User: How can a small protein hold on to a surface that mixes lysines, histidines and small polar side chains with patches of hydrophobic ones? The target is a DUF2147 domain-containing protein from Alteromonadales, possibly a single domain of it, and the design is a 63-residue minibinder.

Target sequence: MQSFKYLISALVISSSSSFAQDTKCEISGTWKHADKNAWLEINLTTKTVNVKSHLDNPKANGLTVIKNLKPNWSGQMYNASTGGYVPVRLTFNSCEQLKVTDNGVNILTLNRE

Starting design: MEVEKAGIRLRYRRIGDSDRYLAELTNVDTGKTYPFIVTREEVERIIEAVRAGSPALQVFDLQ

Computed backbone of the complex, before any changes:
């Protein structure tokens, strides 16, 4: 059966090399750690999440927490309990809160500043 | 057993006869301490990172 609806729904614009978001949220910039006196910065140009300021441990300032962010919001996070970088995923509860998970377990919660 | 460098201390010991270690990272400036259980391979990597003064260890308390 022919459908008039095909003509309207068929337009798909693919952007394979950018961080495509299903929401209209601005992700780059400063995010507050939910539980610590620390602020992280998401930089989509360098594909990193870095420590912007850690009031309790200033030696961490400028260090990379998550590297190699991909358009599907996967990345690699330093995990001291393994002695290395582990795969993680960023999931967004809203434009104001994201969680970083390791194999489905929440290991980091950030709130938009 | 213990190693310390650049304000980071690792204490670790084997758990009984198992292949696991009880480990504890401490930021010596703040006193914040994170205990965890690791394999031998993992604890050896953490020992090497502490001895090298690896900057990555400074983010351990963000989890």
């Amino acid at each position: 059966m022919q459908s008039f609806k095909y003509l309207i729904s068929a337009l798909v614009i693919s952007s394979s090399s950018s961080f495509a978001q299903d929401t209209k949220c601005e992700i780059s910039g400063t995010w507050k750690h939910a539980d610590k006196n620390a602020w992280l910065e998401i930089n989509l140009t360098t594909k990193t999440v870095n420590v912007k300021s850690h009031l309790d441990n200033p030696k961490a300032n400028g260090l990379t927490v998550i590297k190699n962010l991909k358009p599907n919001w996967s990345g690699q996070m330093y995990n001291a309990s393994t002695g290395g970088y582990v795969p993680v995923r960023l999931t967004f509860n809203s434009c104001e809160q994201l969680k970083v998970t390791d194999n489905g377990v929440n290991i980091l919660t950030l709130n938009r500043e | 057993m213990e190693v310390e460098k650049a304000g980071i201390r690792l204490r670790y010991r084997r758990i009984g006869d198992s292949d696991r270690y009880l480990a504890e990272l401490t930021n010596v400036d703040t006193g914040k301490t994170y205990p965890f259980i690791v394999t031998r391979e993992e604890v050896e990597r953490i020992i090497e990172a502490v001895r090298a003064g690896s900057p990555a260890l400074q983010v351990f308390d963000l989890q």

Advisor: It has to cover the hydrophobic patches while supplying partners for polar groups that lose their water. The binder meets this site with two helices, part of its sheet and nearby loops. Every structure and every effect on binding described here comes from computation rather than experiment.

User: The first round changes binder isoleucine 46 to valine. What happens?

Advisor: Ile46, in the first helix, rests against target Ser81. With valine, the design is predicted to bind much more tightly, and the replacement is carried forward. Val46 touches both Ser81 and Thr82 of the target, while binder Thr30 picks up target Asn57. Being one carbon smaller, valine may let the helix settle more comfortably, although contacts with target Leu63 and Met77 are lost elsewhere.

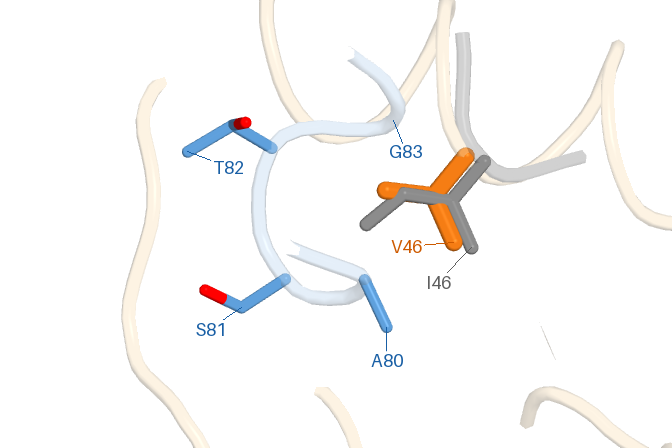
Isoleucine 46 to valine, with the old side chain gray, the new one orange, and target Ala80, Ser81, Thr82 and Gly83 blue. Only one of the repeated predictions is pictured each time, with dashes for its possible hydrogen bonds; the text goes by what most predictions agree on, which may be fewer bonds.

User: Building on that, what about aspartate 61 to glutamate?

Advisor: Asp61, in the binder's second helix, has a backbone hydrogen bond with target Lys36 and a hydrogen bond to target His54. The modelled interaction gets much weaker. Glu61 loses both bonds and lies against target Asn57. Since the charge is unchanged, the extra length is the likely problem, and aspartate stays.

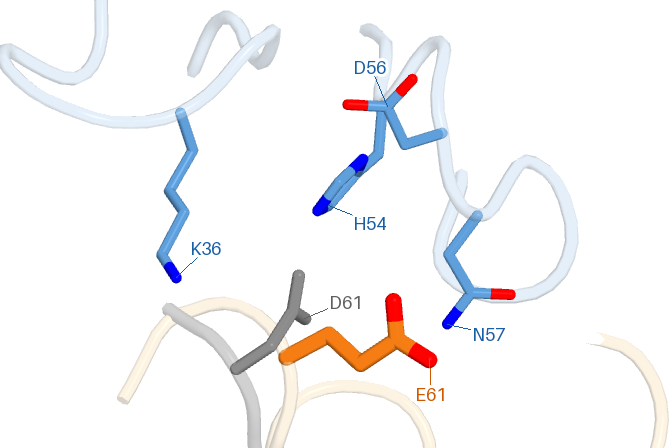
Aspartate 61 to glutamate, near target Lys36, His54, Asp56 and Asn57.

User: And leucine 57 to proline, in the same helix?

Advisor: Binder Leu57 leans on target Tyr78. The variant is far less likely to bind, by the model, and has no reliable placement on the target. Proline may distort the helix as well as removing leucine's hydrophobic reach.

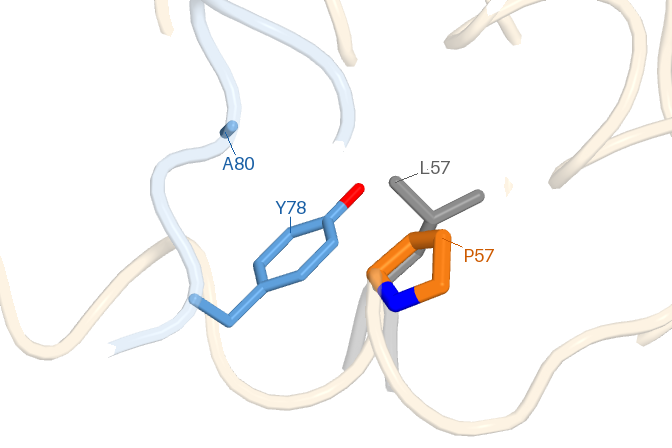
Leucine 57 to proline, beside target Tyr78 and Ala80.

User: What does proline 55 to asparagine do?

Advisor: Pro55, early in the binder's second helix, only grazes target Leu63. The replacement is predicted to destabilize the complex greatly. There is no trustworthy bound structure to inspect, and so faint a contact explains little. Proline's rigidity may help shape the start of the helix.

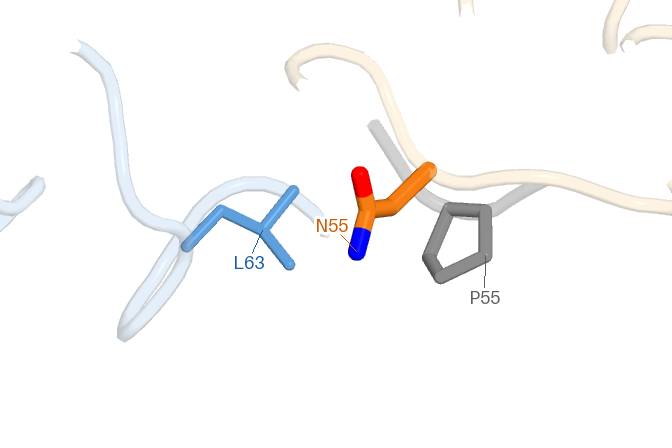
Proline 55 to asparagine, laid onto the earlier design's pose near target Leu63.

User: How does valine 38 to glutamine fare?

Advisor: Val38, on the binder's fourth strand, hardly reaches target Ser81. This variant is predicted to bind much better and becomes the best design so far, carrying both Gln38 and Val46. Gln38 sits against Ser81 and hydrogen bonds to it, although binder Glu42 loses touch with target Thr82. A longer side chain with an amide tip probably suits this small polar partner.

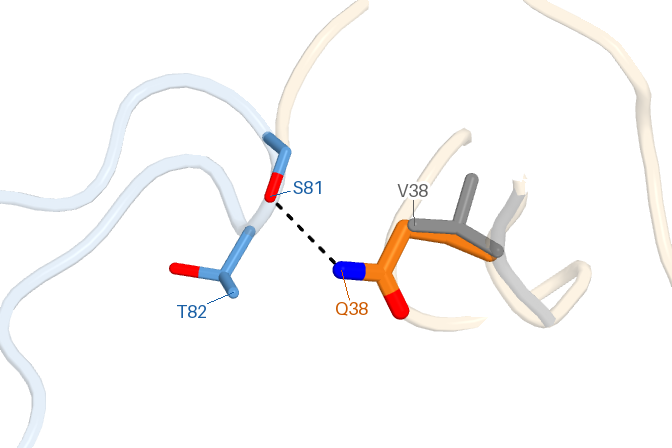
Valine 38 to glutamine, with target Ser81 and Thr82.

User: From that design, what follows from aspartate 29 to asparagine?

Advisor: Asp29, in a binder loop, forms a salt bridge with target Lys59. By the model, binding becomes far less likely, and no dependable arrangement of the complex emerges. Asparagine is nearly the same size but neutral, which suggests that the negative charge matters.

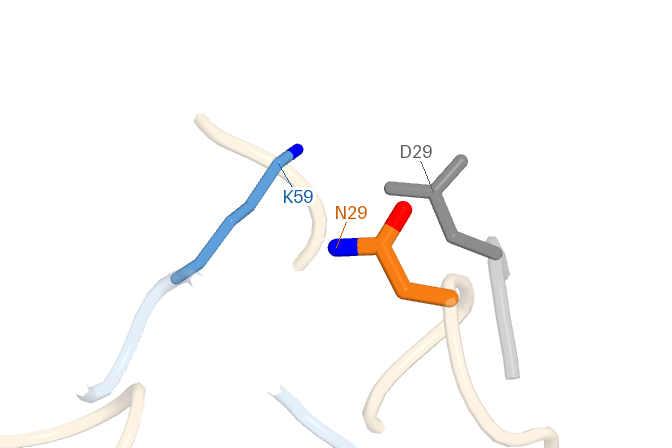
Aspartate 29 to asparagine, beside target Lys59.

User: What about leucine 57 to valine?

Advisor: In the best design so far, Leu57 still lies against target Tyr78. The valine variant is predicted to bind much more weakly. Val57 only brushes target Tyr78 and Ala80. It is probably too short to cover the aromatic ring, and branching next to the backbone is generally less favorable in a helix.

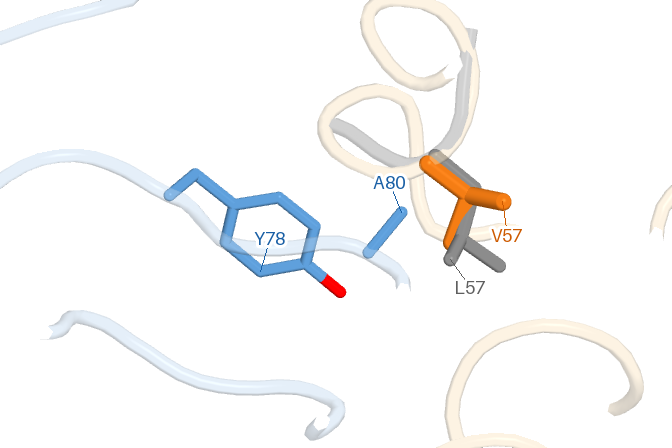
Leucine 57 to valine, with target Tyr78 and Ala80.

User: Suppose aspartate 61 to glutamate is repeated, now with binder Gln38 present?

Advisor: Asp61 has the same bonds to target Lys36 and His54 as before. The design is predicted to bind worse, so the replacement is dropped. Glu61 again trades those bonds for contact with target Asn57, suggesting that the mismatch in length is local and persists in this background.

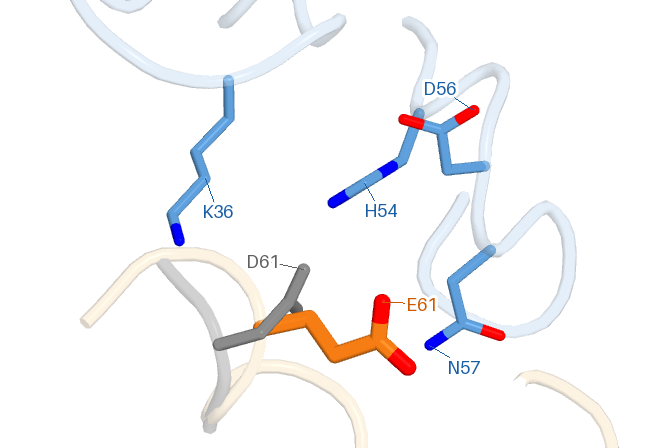
Aspartate 61 to glutamate, among target Lys36, His54, Asp56 and Asn57.

User: The next round changes glutamine 58 to leucine. How does it go?

Advisor: Gln58, in the binder's second helix, hydrogen bonds to target Asn57 through both backbone and side chain, and touches target Lys59 and Ala60. The modelled interaction weakens sharply. Leu58 keeps the packing but loses the bonds. Binder Asn27 gains a hydrogen bond to Asn57, apparently too little to compensate, while binder Leu62 slips off target Lys36 and His54.

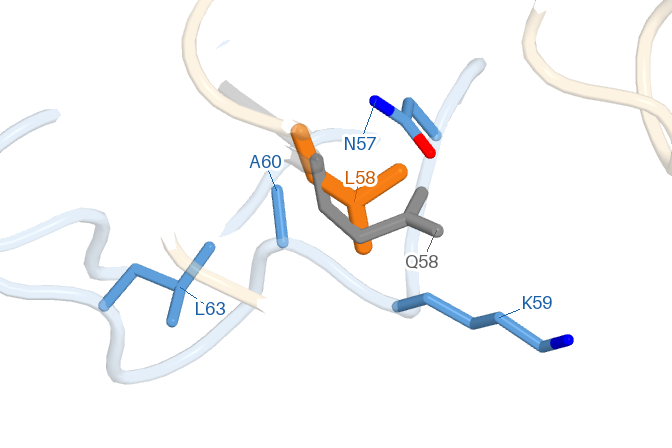
Glutamine 58 to leucine, near target Asn57, Lys59, Ala60 and Leu63.

User: And aspartate 61 to tyrosine?

Advisor: This replaces the binder residue bonded to target Lys36 and His54, and it is predicted to destabilize the complex severely. Tyr61 merely skims target Lys36 and Asn57, and binder Lys32 ends up near the like charge of Lys36. The bulky ring probably cannot reproduce aspartate's compact bonding geometry.

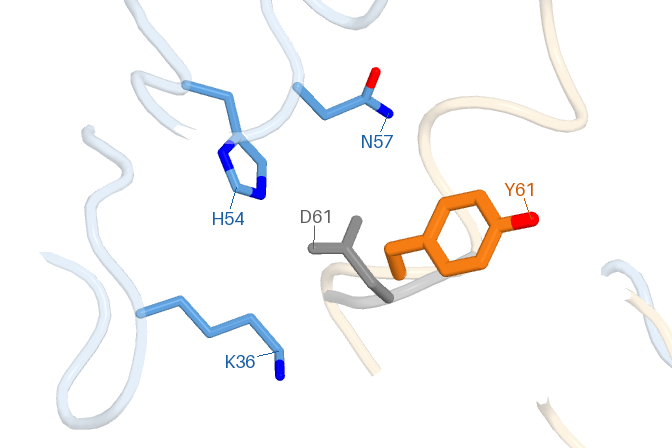
Aspartate 61 to tyrosine, with target Lys36, His54 and Asn57.

User: What is the effect of phenylalanine 36 to threonine?

Advisor: Binder Phe36, on the fourth strand, presses against target Ser81. The variant is predicted to bind far worse. Thr36 still touches Ser81, but binder Gln38 loses its hydrogen bond there, and binder Val46 parts from target Ser81 and Thr82. The large ring may therefore support the fit of the whole patch.

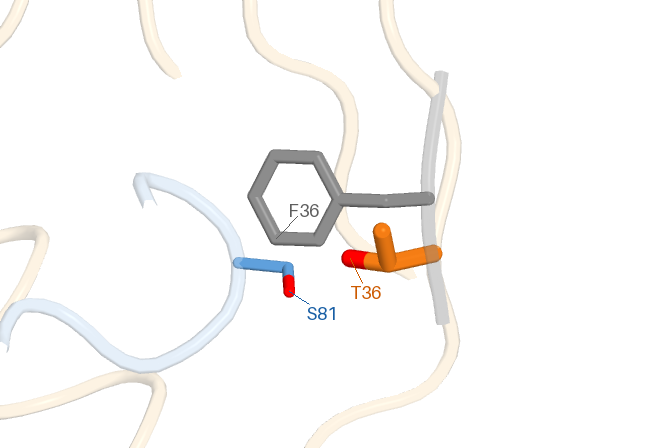
Phenylalanine 36 to threonine, beside target Ser81.

User: On that same strand, how about glutamine 38 to leucine?

Advisor: Binder Gln38 both touches target Ser81 and hydrogen bonds to it. With leucine, the modelled interaction gets much weaker. Leu38 keeps the contact, but its side chain cannot form the bond. Taken with the original valine, this suggests that the position needs a polar tip as well as reach.

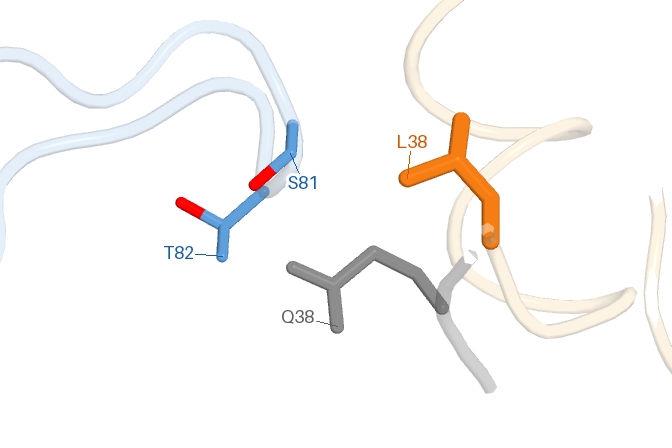
Glutamine 38 to leucine, near target Ser81 and Thr82.

User: What happens with asparagine 27 to histidine?

Advisor: Asn27, on the binder's third strand, makes only glancing contact with target Asn57 in the best design so far. The variant is predicted to bind more weakly. Yet His27 lies against Asn57 and hydrogen bonds to it, while binder Thr30 loses its contact there. The contacts do not clearly explain the result, and an added hydrogen bond need not be a net gain.

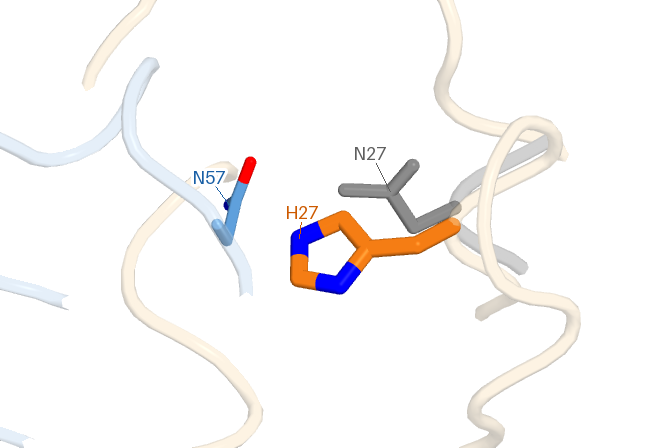
Asparagine 27 to histidine, beside target Asn57.

User: And leucine 57 to alanine?

Advisor: This trims the binder side chain resting on target Tyr78 to a methyl group. The model makes binding far less likely and offers no reliable docked structure. Alanine suits helices well, so lost hydrophobic contact is a more plausible cause than a disturbed backbone.

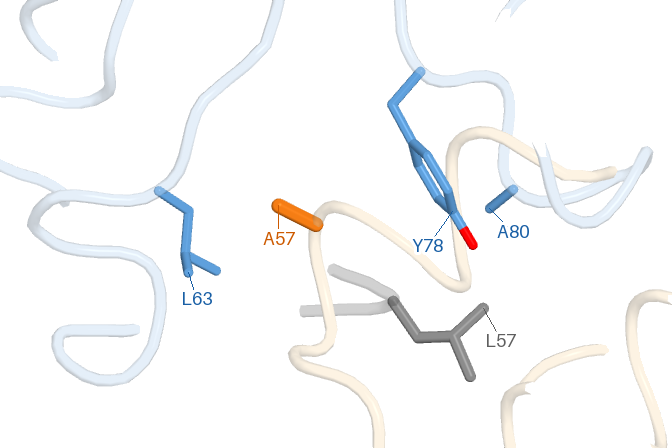
Leucine 57 to alanine, laid onto the earlier design's pose with target Leu63, Tyr78 and Ala80.

User: How does aspartate 29 to tyrosine compare?

Advisor: Binder Asp29 pairs with the positive charge of target Lys59. The tyrosine variant is predicted to bind much worse. Tyr29 lies against the lysine without a salt bridge, and binder Lys32 approaches target Lys36, a possible repulsion. As with asparagine, the missing negative charge is the likely cause.

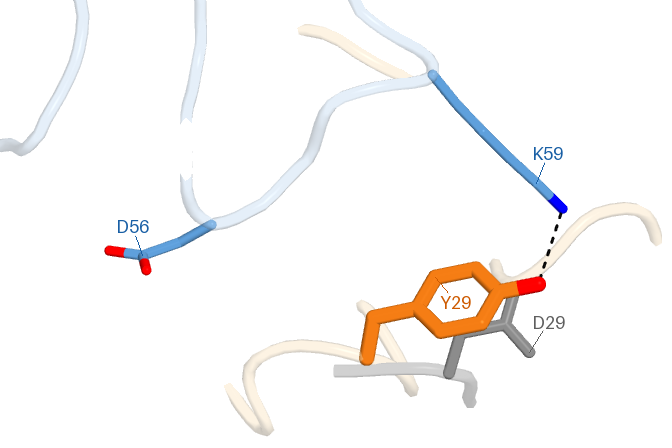
Aspartate 29 to tyrosine, near target Asp56 and Lys59.

User: What about aspartate 61 to alanine?

Advisor: Binder Asp61 links to target Lys36 and His54, and this replacement is predicted to destabilize the complex greatly. Ala61 touches target His54 and Asn57 and has a backbone hydrogen bond with His54, but the bond with Lys36 is gone. Small size alone seems insufficient without the carboxylate.

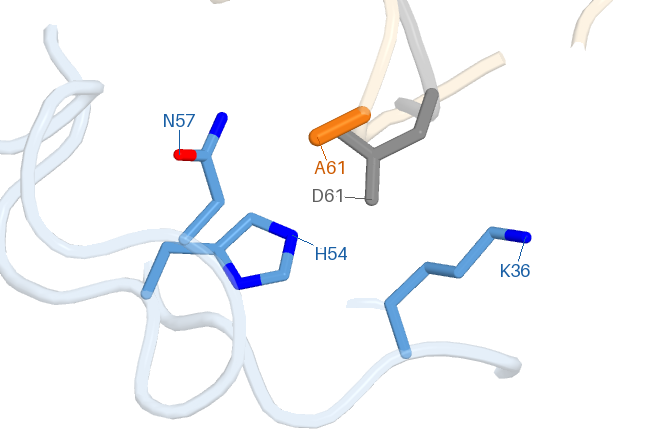
Aspartate 61 to alanine, with target Lys36, His54 and Asn57.

User: And leucine 57 to phenylalanine?

Advisor: Binder Leu57 sits against target Tyr78. With phenylalanine, the design is predicted to bind much more weakly, so leucine stays. Phe57 touches both Tyr78 and Ala80 of the target, so the contacts alone do not account for the loss. The rigid, flat ring may fit less well than leucine's branched chain.

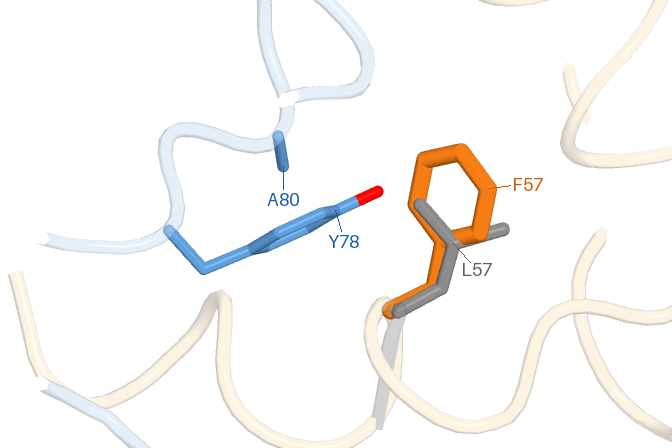
Leucine 57 to phenylalanine, beside target Tyr78 and Ala80.

User: Which design ranks highest overall?

Advisor: The one combining isoleucine 46 to valine with valine 38 to glutamine. It is predicted to bind far more tightly than the starting design, and its interface is modelled with confidence.

Final design: MEVEKAGIRLRYRRIGDSDRYLAELTNVDTGKTYPFIQTREEVERVIEAVRAGSPALQVFDLQ

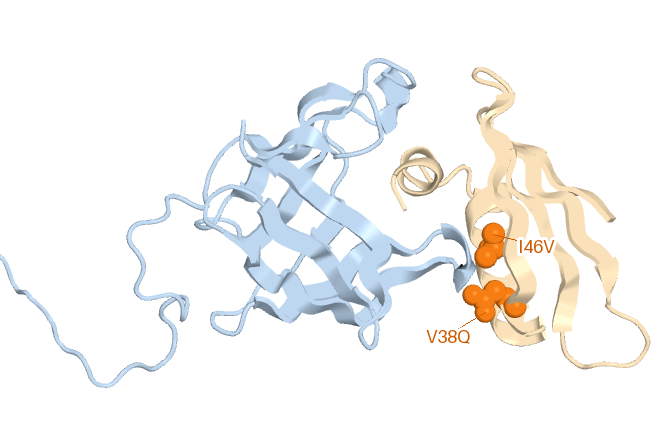
The whole final complex, with the target pale blue, the binder pale orange, and the changed binder side chains Gln38 and Val46 as orange spheres.

User: So what does this target want from a binder?

Advisor: Around target Ser81 and Thr82, the predictions favor compact packing from binder Val46, a large ring at Phe36, and a long hydrogen-bonding side chain at Gln38. Against target Tyr78, they favor binder Leu57, with smaller, aromatic and helix-breaking alternatives all predicted to bind far worse.

On the more polar side, they favor binder Asp29 for its charge opposite target Lys59, binder Gln58 for its bonds to target Asn57, and the short carboxylate of binder Asp61 beside target Lys36 and His54. Binder Arg45 and Leu62 also make modelled hydrogen bonds, to target Thr82 and His33 respectively, but no replacement tests them.

The predictions argue against neutralizing the binder's Asp29, resizing its Asp61, exchanging Gln38 or Gln58 for a hydrophobic side chain, or treating Pro55 as dispensable because it makes little contact. They favor matching length, shape and charge at each position over simply adding contacts.